Designing an antibody against a RelE/ParE family protein

The surface this antibody covers is mostly helical, with several exposed aspartates beside a hydrophobic patch and a strand at one edge. It belongs to a plasmid stabilization system protein of the RelE/ParE family, from Bacillota. Nothing here is measured; every structure and outcome is a prediction.

Target sequence: MESKWGYQLTQKADADLDDIVGYIAVELANPKAAPDFVDKLQGAIEEARSFPESGSLVVNEFVPNTEIRKKLVGNYIMYYLPDFDEKMIFVLRIIYGRRNMDEILRQLNV

Starting antibody Fv: VH: QVQLVQSGAEVKKPGSSVKVSCKASGYDLKVYGIHWVRQAPGQGLEWMGIILLFGGRLYYNQRFKGRVTITADESTSTAYMELSSLRSEDTAVYYCARGLGWSTYIDYWGQGTLVTVSS VL: DIVMTQTPLSLSVTPGQPASISCRSSQSLLFDNGNTYLHWYLQKPGQSPQLLIYKASNRFSGVPDRFSGSGSGTDFTLKISRVEAEDVGVYYCMQSLEKPQTFGQGTKLEIK

Backbone model:
């Protein structure tokens, strides 16, 4: 019997998600695309819960020795940390893919 | 068109429970939290808690000391708030309201449900 | 819990004149993402509350441009440039930075 890992969004990731769905539903006036994004995000989370190392490792000179992984969610990137001791997936951030990644990744260590 | 339609007014005795329903339409419950807010006569607004179907998340205002239970039935698009061990101070209009996501503002409100607690 | 304090609690305004309502929070509502989680609501007589301003300064859809929000950190202001009869009611500020979300006491606006 295989058990799925738990998961949790950090406060920053919750704020990221709220901003994204608010942008889609309100600013873009596209209420159908907001739940579609949430479905994609949930799918990425479920995959990470079953296969914690399925996301690509984040390789960056500013974040050495990181175990942070990433998965694509539409035009966004979900950054997550698998915690093998707790069997938890921590969703750290959800960032639009064209943002300055080096700067954002430095903020993940703070 | 977004709508939140609540069940009708209720009169209750102290010590009993009340369960208020809130039927949502015109949007996808998955992405919007349902908040519960009450307003005693002549008083301000008091936030009671939230349910968000994404992630199965709940938060209750500790002021109610476990007397509040918030649930939702996705198949009927209906949220519920149950308040137990009623006191006369619980006489209020109870609102359901939606907010996008987990930590955002409330944008649309139900019509309110008057609950009167009297002996 | 974050305490929200509004002033004044009651305001009487001549039609066509400006009005200003202040809200102070017991801690900063600015989050690391640059958002300020302070919102304004109007409850007209006999009605449910309605959203006016979200994230300190953004007007909600359908809200007239005579309403504006400003402020940062712990001090916030809602302004009505020219009060109209339909603006009567009770105004509330609310923070959504931390749970439980909390409201100010309300400011009742009346027409002279």
């Amino acid at each position: 019997m295989e058990s799925k890992w738990g998961y949790q969004l950090t406060q920053k990731a919750d704020a990221d998600l709220d901003d994204i769905v608010g942008y889609i539903a309100v600013e873009l006036a596209n209420p159908k695309a907001a739940p579609d994004f949430v479905d994609k995000l949930q799918g990425a989370i479920e995959e990470a819960r079953s296969f914690p190392e399925s996301g690509s490792l984040v390789v960056n000179e500013f974040v050495p020795n990181t175990e942070i992984r990433k998965k694509l969610v539409g035009n966004y990137i979900m950054y997550y940390l698998p915690d093998f001791d707790e069997k938890m997936i921590f969703v750290l951030r959800i960032i639009y893919g064209r943002r300055n990644m080096d700067e954002i990744l430095r903020q993940l260590n703070v | 068109q977004v709508q939140l339609v609540q069940s009708g007014a209720e009169v209750k005795k102290p010590g009993s429970s009340v369960k208020v329903s809130c039927k949502a339409s015109g949007y996808d419950l998955k992405v919007y939290g349902i908040h519960w807010v009450r307003q005693a006569p002549g008083q301000g607004l008091e936030w009671m808690g939230i349910i968000l179907l994404f992630g199965g998340r709940l938060y209750y205002n500790q002021r109610f000391k476990g007397r509040v239970t918030i649930t939702a039935d996705e198949s009927t698009s209906t949220a519920y708030m149950e308040l137990s061990s009623l006191r006369s101070e619980d006489t209020a209009v109870y609102y359901c309201a939606r907010g996008l996501g987990w930590s955002t503002y409330i944008d649309y409100w139900g019509q309110g449900t008057l609950v009167t607690v009297s002996s | 819990d974050i305490v929200m304090t509004q002033t004044p609690l009651s305001l009487s305004v001549t039609p066509g004149q400006p009005a200003s309502i202040s809200c102070r929070s017991s801690q900063s509502l600015l989050f690391d993402n640059g958002n300020t989680y302070l919102h304004w609501y109007l409850q007209k007589p006999g009605q449910s509350p309605q959203l006016l301003i979200y994230k300190a300064s953004n007007r909600f859809s359908g809200v007239p441009d005579r309403f504006s929000g400003s402020g940062s950190g712990t001090d916030f202001t809602l302004k009505i440039s020219r009060v109209e009869a339909e603006d009567v009611g009770v105004y509330y500020c609310m923070q959504s930075l931390e749970k439980p979300q909390t409201f100010g006491q309300g400011t009742k606006l009346e027409i002279k």

HC and LC mark the antibody's heavy and light chains, each numbered sequentially, and unmarked residues belong to the target. At the start, HC Phe54 rests on Leu17, Val38, Leu41 and Gln42, while HC Trp102 and HC Ser103 make backbone hydrogen bonds to Asp18. Salt bridges join HC Lys30 to Asp39, HC Arg57 to Asp14 and LC Lys55 to Asp19. Each round mutates the current lead, the best design so far.

Is predicted binding gained or reduced with HC W102K, HC Y105W and LC N33W?

Result: Sharply reduced, so the starting design stays. HC Trp102 originally lies against Asp14, while the other two residues only graze the target. Lysine might seem a natural partner for aspartate, but it lacks tryptophan's broad ring. The variant cannot be placed reliably, so the cause stays open.

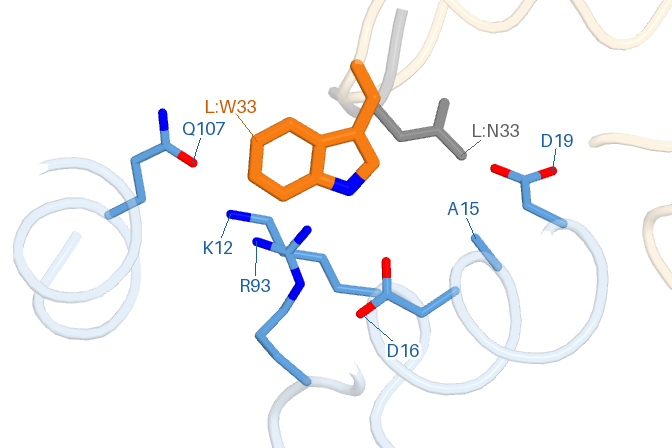
LC N33W is overlaid on the earlier pose near Ala15 and Asp19, with the old side chain gray, the new one orange and target residues blue. Each close-up shows one of several predicted models, with close polar atoms joined by dashes; some don't hold up in repeat predictions, and the text doesn't count them.

Does the variant with HC Y32H and HC G101A retain, exceed or fall short of the current lead's predicted binding?

Result: It exceeds it, and both mutations carry forward. Where glycine hardly reached Asp18, HC Ala101 packs against Leu17 and Asp18 and makes a backbone hydrogen bond to the latter. HC His32 stays peripheral, like the tyrosine before it. HC Thr104 gains a backbone bond to Asp18, and HC Val31 picks up Ala34 and takes over Val21 from HC Leu100. The added methyl may fill a gap and steady the loop, though neither mutation is tested alone.

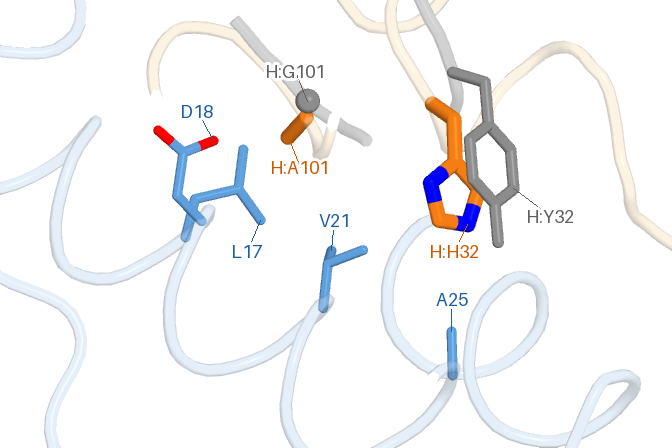
HC G101A and HC Y32H appear with Leu17, Asp18, Val21 and Ala25.

Are HC R57N, LC F31M and LC N33I together a gain, a loss or neutral for modelled binding?

Result: A large loss. HC Asn57 touches Tyr7 but cannot replace the salt bridge to Asp14. LC Met31 keeps Lys12 and Ala15 but lets go of Gln11, and LC Ile33 merely brushes Arg99. The antibody shifts, making some new contacts while HC Phe54 leaves Leu17 and Leu41, apparently a poor exchange.

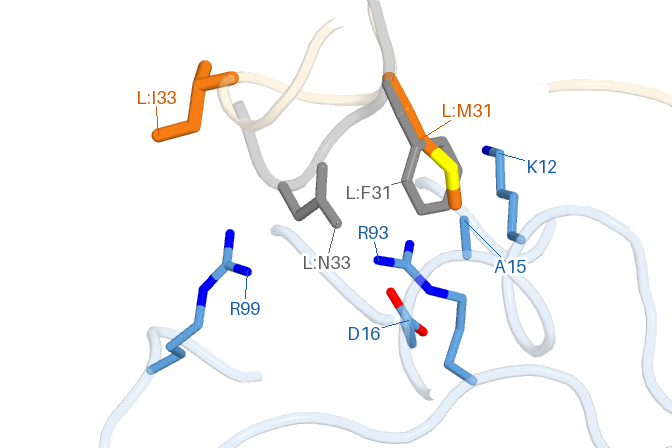
LC F31M and LC N33I appear near Lys12, Ala15 and Arg99, with the old binder overlaid on the new pose.

Would HC G26N, HC A101V and HC T104V make the binder better?

Result: Probably not; it looks far worse, and no dependable pose emerges. In the current lead, HC Gly26 is marginal, but HC Ala101 and HC Thr104 both press against Asp18 and bond to it. The valines may crowd that spot or leave the charge in overly greasy surroundings.

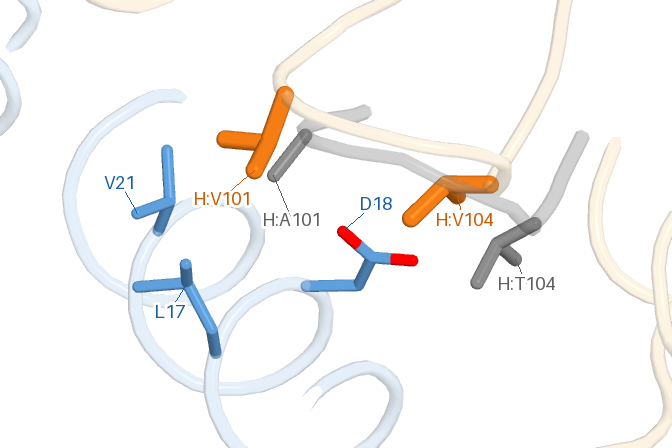
HC A101V and HC T104V are drawn beside Leu17, Asp18 and Val21.

With HC F54Y and LC L97H, is expected binding gained or reduced?

Result: Greatly reduced, with the new arrangement uncertain. HC Phe54 sits on the hydrophobic patch, where tyrosine could bury a hydroxyl without a partner. Replacing LC Leu97 might also disturb its backbone hydrogen bond to Gln11.

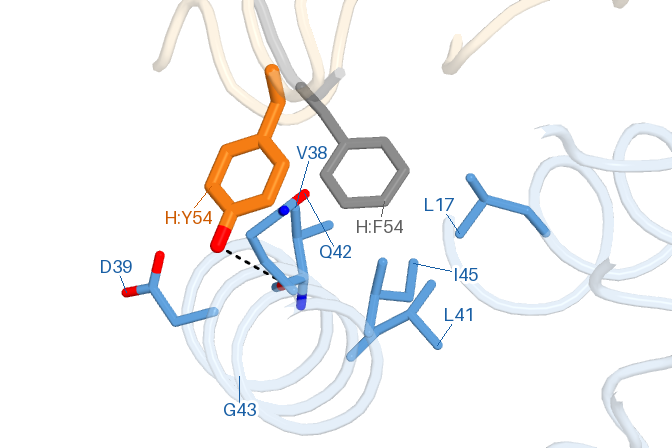
HC F54Y is shown among Leu17, Val38, Leu41 and Gln42.

Does a variant carrying HC V31L, HC G55N and LC K55R match, exceed or fall short of the current lead?

Result: Its predicted binding falls far short, and its placement is unresolved. HC Val31 nestles among Val21, Ala34, Pro35 and Val38, HC Gly55 skims Tyr7 and Gln42, and LC Lys55 pairs with Asp19. Every replacement is larger, so crowding is plausible even though arginine keeps the charge.

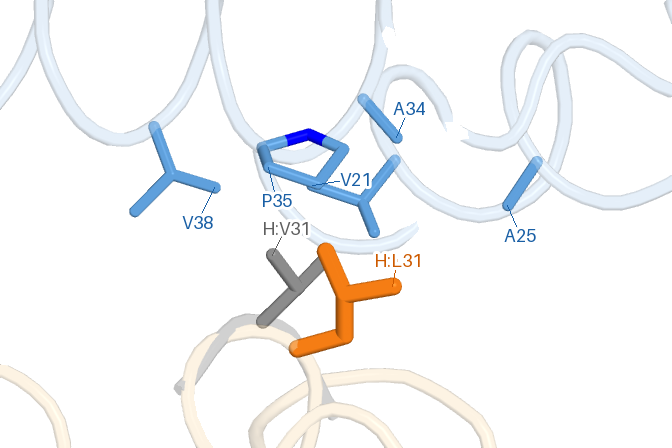
HC V31L appears with Val21, Ala34, Pro35 and Val38.

Which label fits the predicted binding of HC D28W with HC R57N: gain, loss or neutral?

Result: Loss, by a wide margin. Tryptophan adds bulk where HC Asp28 meets Pro35, and asparagine removes the charge facing Asp14. No trustworthy structure is available, but two poor rounds sharing HC R57N suggest that the salt bridge matters.

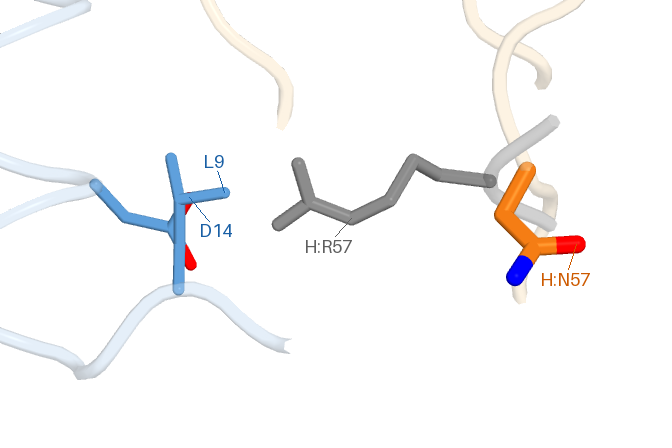
HC R57N is overlaid on the earlier pose beside Leu9 and Asp14.

Would HC F54Y and HC L100K improve the binder?

Result: Probably not; it looks much worse and finds no convincing fit. HC Leu100 lies against Asp18 and Gly22, packing that lysine might not reproduce. The recurrence of HC F54Y adds suspicion about the hydroxyl without isolating it.

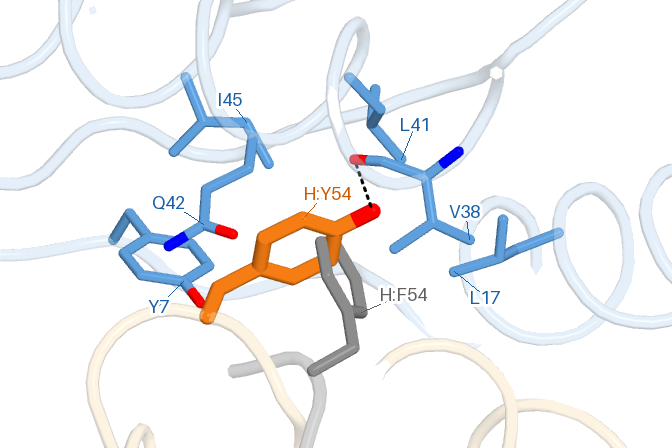
HC F54Y is drawn with Tyr7, Leu17, Val38 and Leu41.

Is modelled binding gained or reduced with HC G33S, HC L52Y and LC N35H?

Result: Heavily reduced. LC His35 turns a glancing contact with Asp19 into a hydrogen bond, HC Tyr52 just reaches Leu17 and Val38, and HC Ser33 remains off the target. However, HC Ala101 loses Leu17 and its bond to Asp18, and HC Val31 loses Val21. Added bulk may be displacing neighbouring loops.

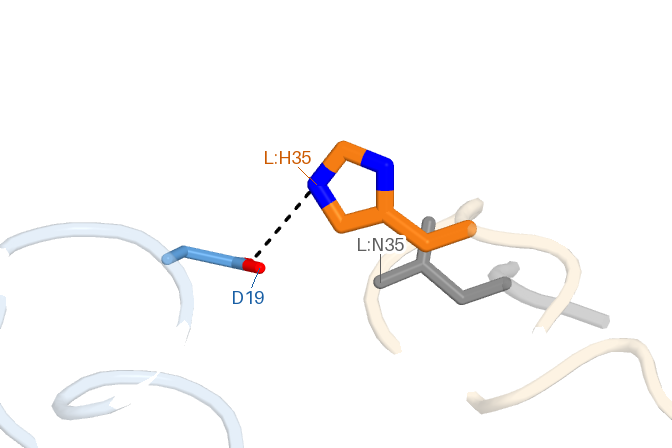
LC N35H is shown next to Asp19.

Do HC L100Y and HC W102K leave predicted binding level with, above or below the current lead's?

Result: Far below, with no credible pose. These mutations replace the residues lying against Asp18, Gly22 and Asp14. Both variants containing HC W102K fare badly, hinting that a complementary charge is no substitute for the ring.

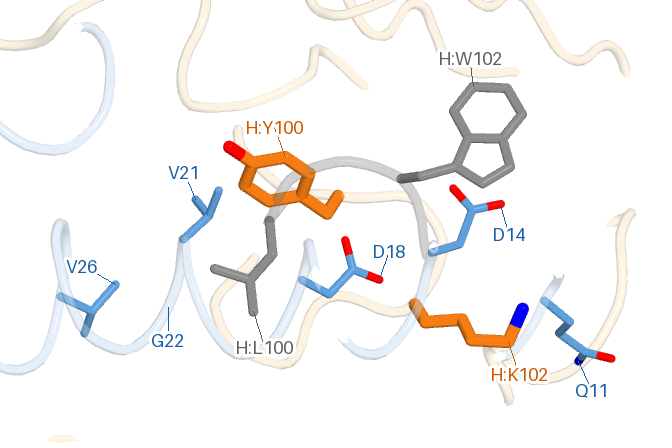
HC W102K and HC L100Y are overlaid on the earlier pose near Asp14, Asp18 and Gly22.

Do HC L53V, HC F54L and HC T104S count as a gain, a loss or neutral?

Result: A predicted gain in binding, and this becomes the current lead. HC Leu54 keeps Val38 and Gln42 but gives up Leu17 and Leu41. HC Ser104 stays against Asp18 without threonine's backbone bond, and HC position 53 still has no steady contact. The contacts do not explain this improvement.

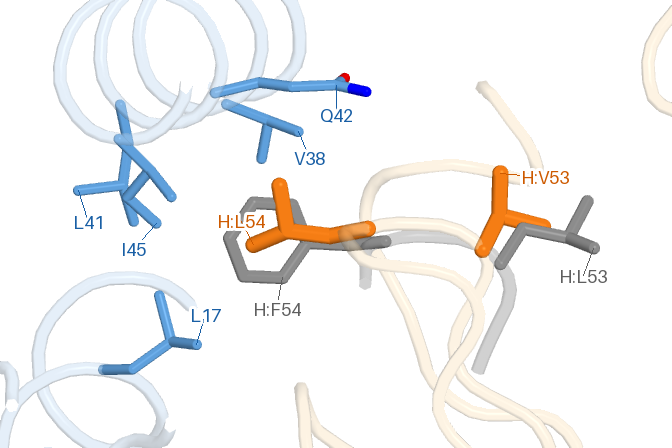
HC F54L and HC L53V appear with Leu17, Val38, Leu41 and Gln42.

Would the binder be better with HC L52A, HC L54I and HC W102E?

Result: Probably not; it looks far worse. HC Glu102 puts a negative charge beside Asp14 and loses the backbone bond to Asp18, making repulsion a likely contributor. Meanwhile, HC Ile54 trades Val38 and Gln42 for Tyr7, Leu17 and Leu41, and HC Ala52 drops a faint contact with Leu17.

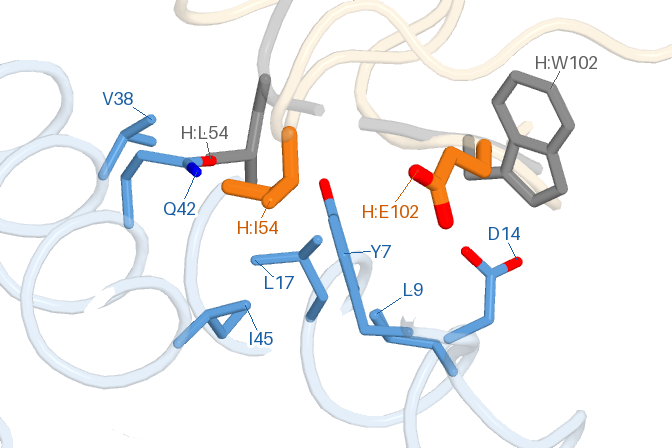
HC L54I and HC W102E are drawn with Tyr7, Asp14 and Leu17.

Is predicted binding gained or reduced with HC L52G, LC N35H and LC Q101H?

Result: Gained, and all three are kept. Neither HC Gly52 nor LC His101 holds a steady contact, and LC His35 hydrogen-bonds to Asp19, as asparagine does in the preceding lead. The visible change is elsewhere: HC Leu54 leaves Val38, reaches Leu9 and Leu17, and makes a backbone hydrogen bond to Tyr7, while HC Val31 releases Val21 and Val38. Glycine may let its loop settle toward the strand.

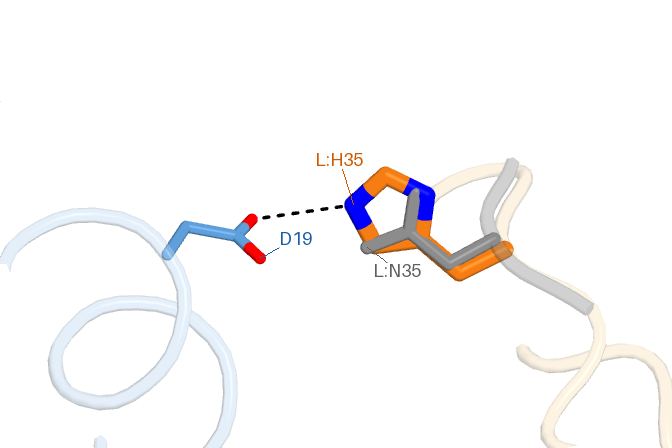
LC N35H is drawn beside Asp19.

Does the variant with HC V31A, HC A101M and LC H35N retain, exceed or fall short of the current lead's expected binding?

Result: It falls far short. HC Ala31 keeps Ala34 and Pro35, and HC Met101 adds Val21 to alanine's contacts, but LC Asn35 scarcely reaches Asp19. The lost hydrogen bond or strain from methionine may contribute, though the contacts hardly account for so large a drop.

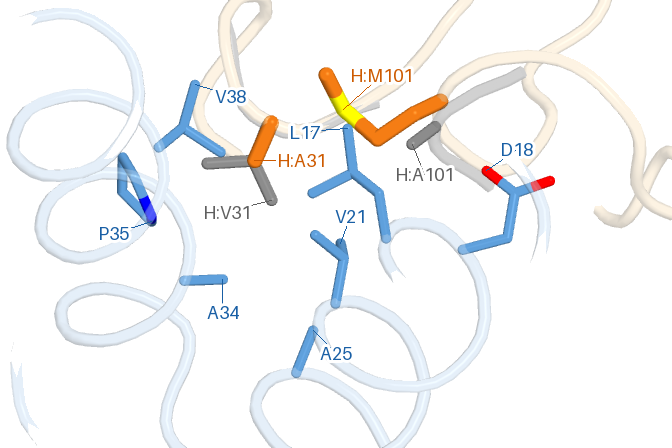
HC A101M and HC V31A appear with Leu17, Asp18, Val21, Ala34 and Pro35.

The best design overall carries HC Y32H, L52G, L53V, F54L, G101A and T104S, with LC N35H and Q101H. It is predicted to be far better than the start, and its interface is modelled with confidence.

Final sequence: VH: QVQLVQSGAEVKKPGSSVKVSCKASGYDLKVHGIHWVRQAPGQGLEWMGIIGVLGGRLYYNQRFKGRVTITADESTSTAYMELSSLRSEDTAVYYCARGLAWSSYIDYWGQGTLVTVSS VL: DIVMTQTPLSLSVTPGQPASISCRSSQSLLFDNGHTYLHWYLQKPGQSPQLLIYKASNRFSGVPDRFSGSGSGTDFTLKISRVEAEDVGVYYCMQSLEKPHTFGQGTKLEIK

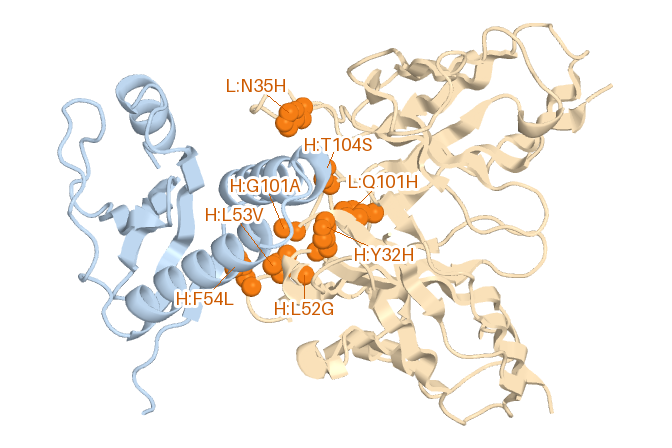
The whole final complex shows the target in pale blue, the binder in pale orange and the side chains that differ from the start as orange spheres.

What, then, does this target want? The predictions favor a loop fitted closely around Asp18, with backbone hydrogen bonds from HC Ala101, HC Trp102 and HC Ser103, small side chains at HC 101 and HC 104, and tryptophan against Asp14. They favor positive partners for the other contacted aspartates: HC Arg57 for Asp14, HC Lys30 for Asp39 and LC Lys55 for Asp19, which also takes a hydrogen bond from LC His35. Nonpolar packing comes from HC Leu54 on the hydrophobic patch, HC Val31 on Ala34 and Pro35, HC Leu100 by Gly22 and LC Phe31 by Ala15.

Because the mutations come in groups, the warnings are inferences. The predictions disfavor either charge at HC 102, tyrosine at HC 54, giving up HC Arg57, and side chains larger than alanine at HC 101.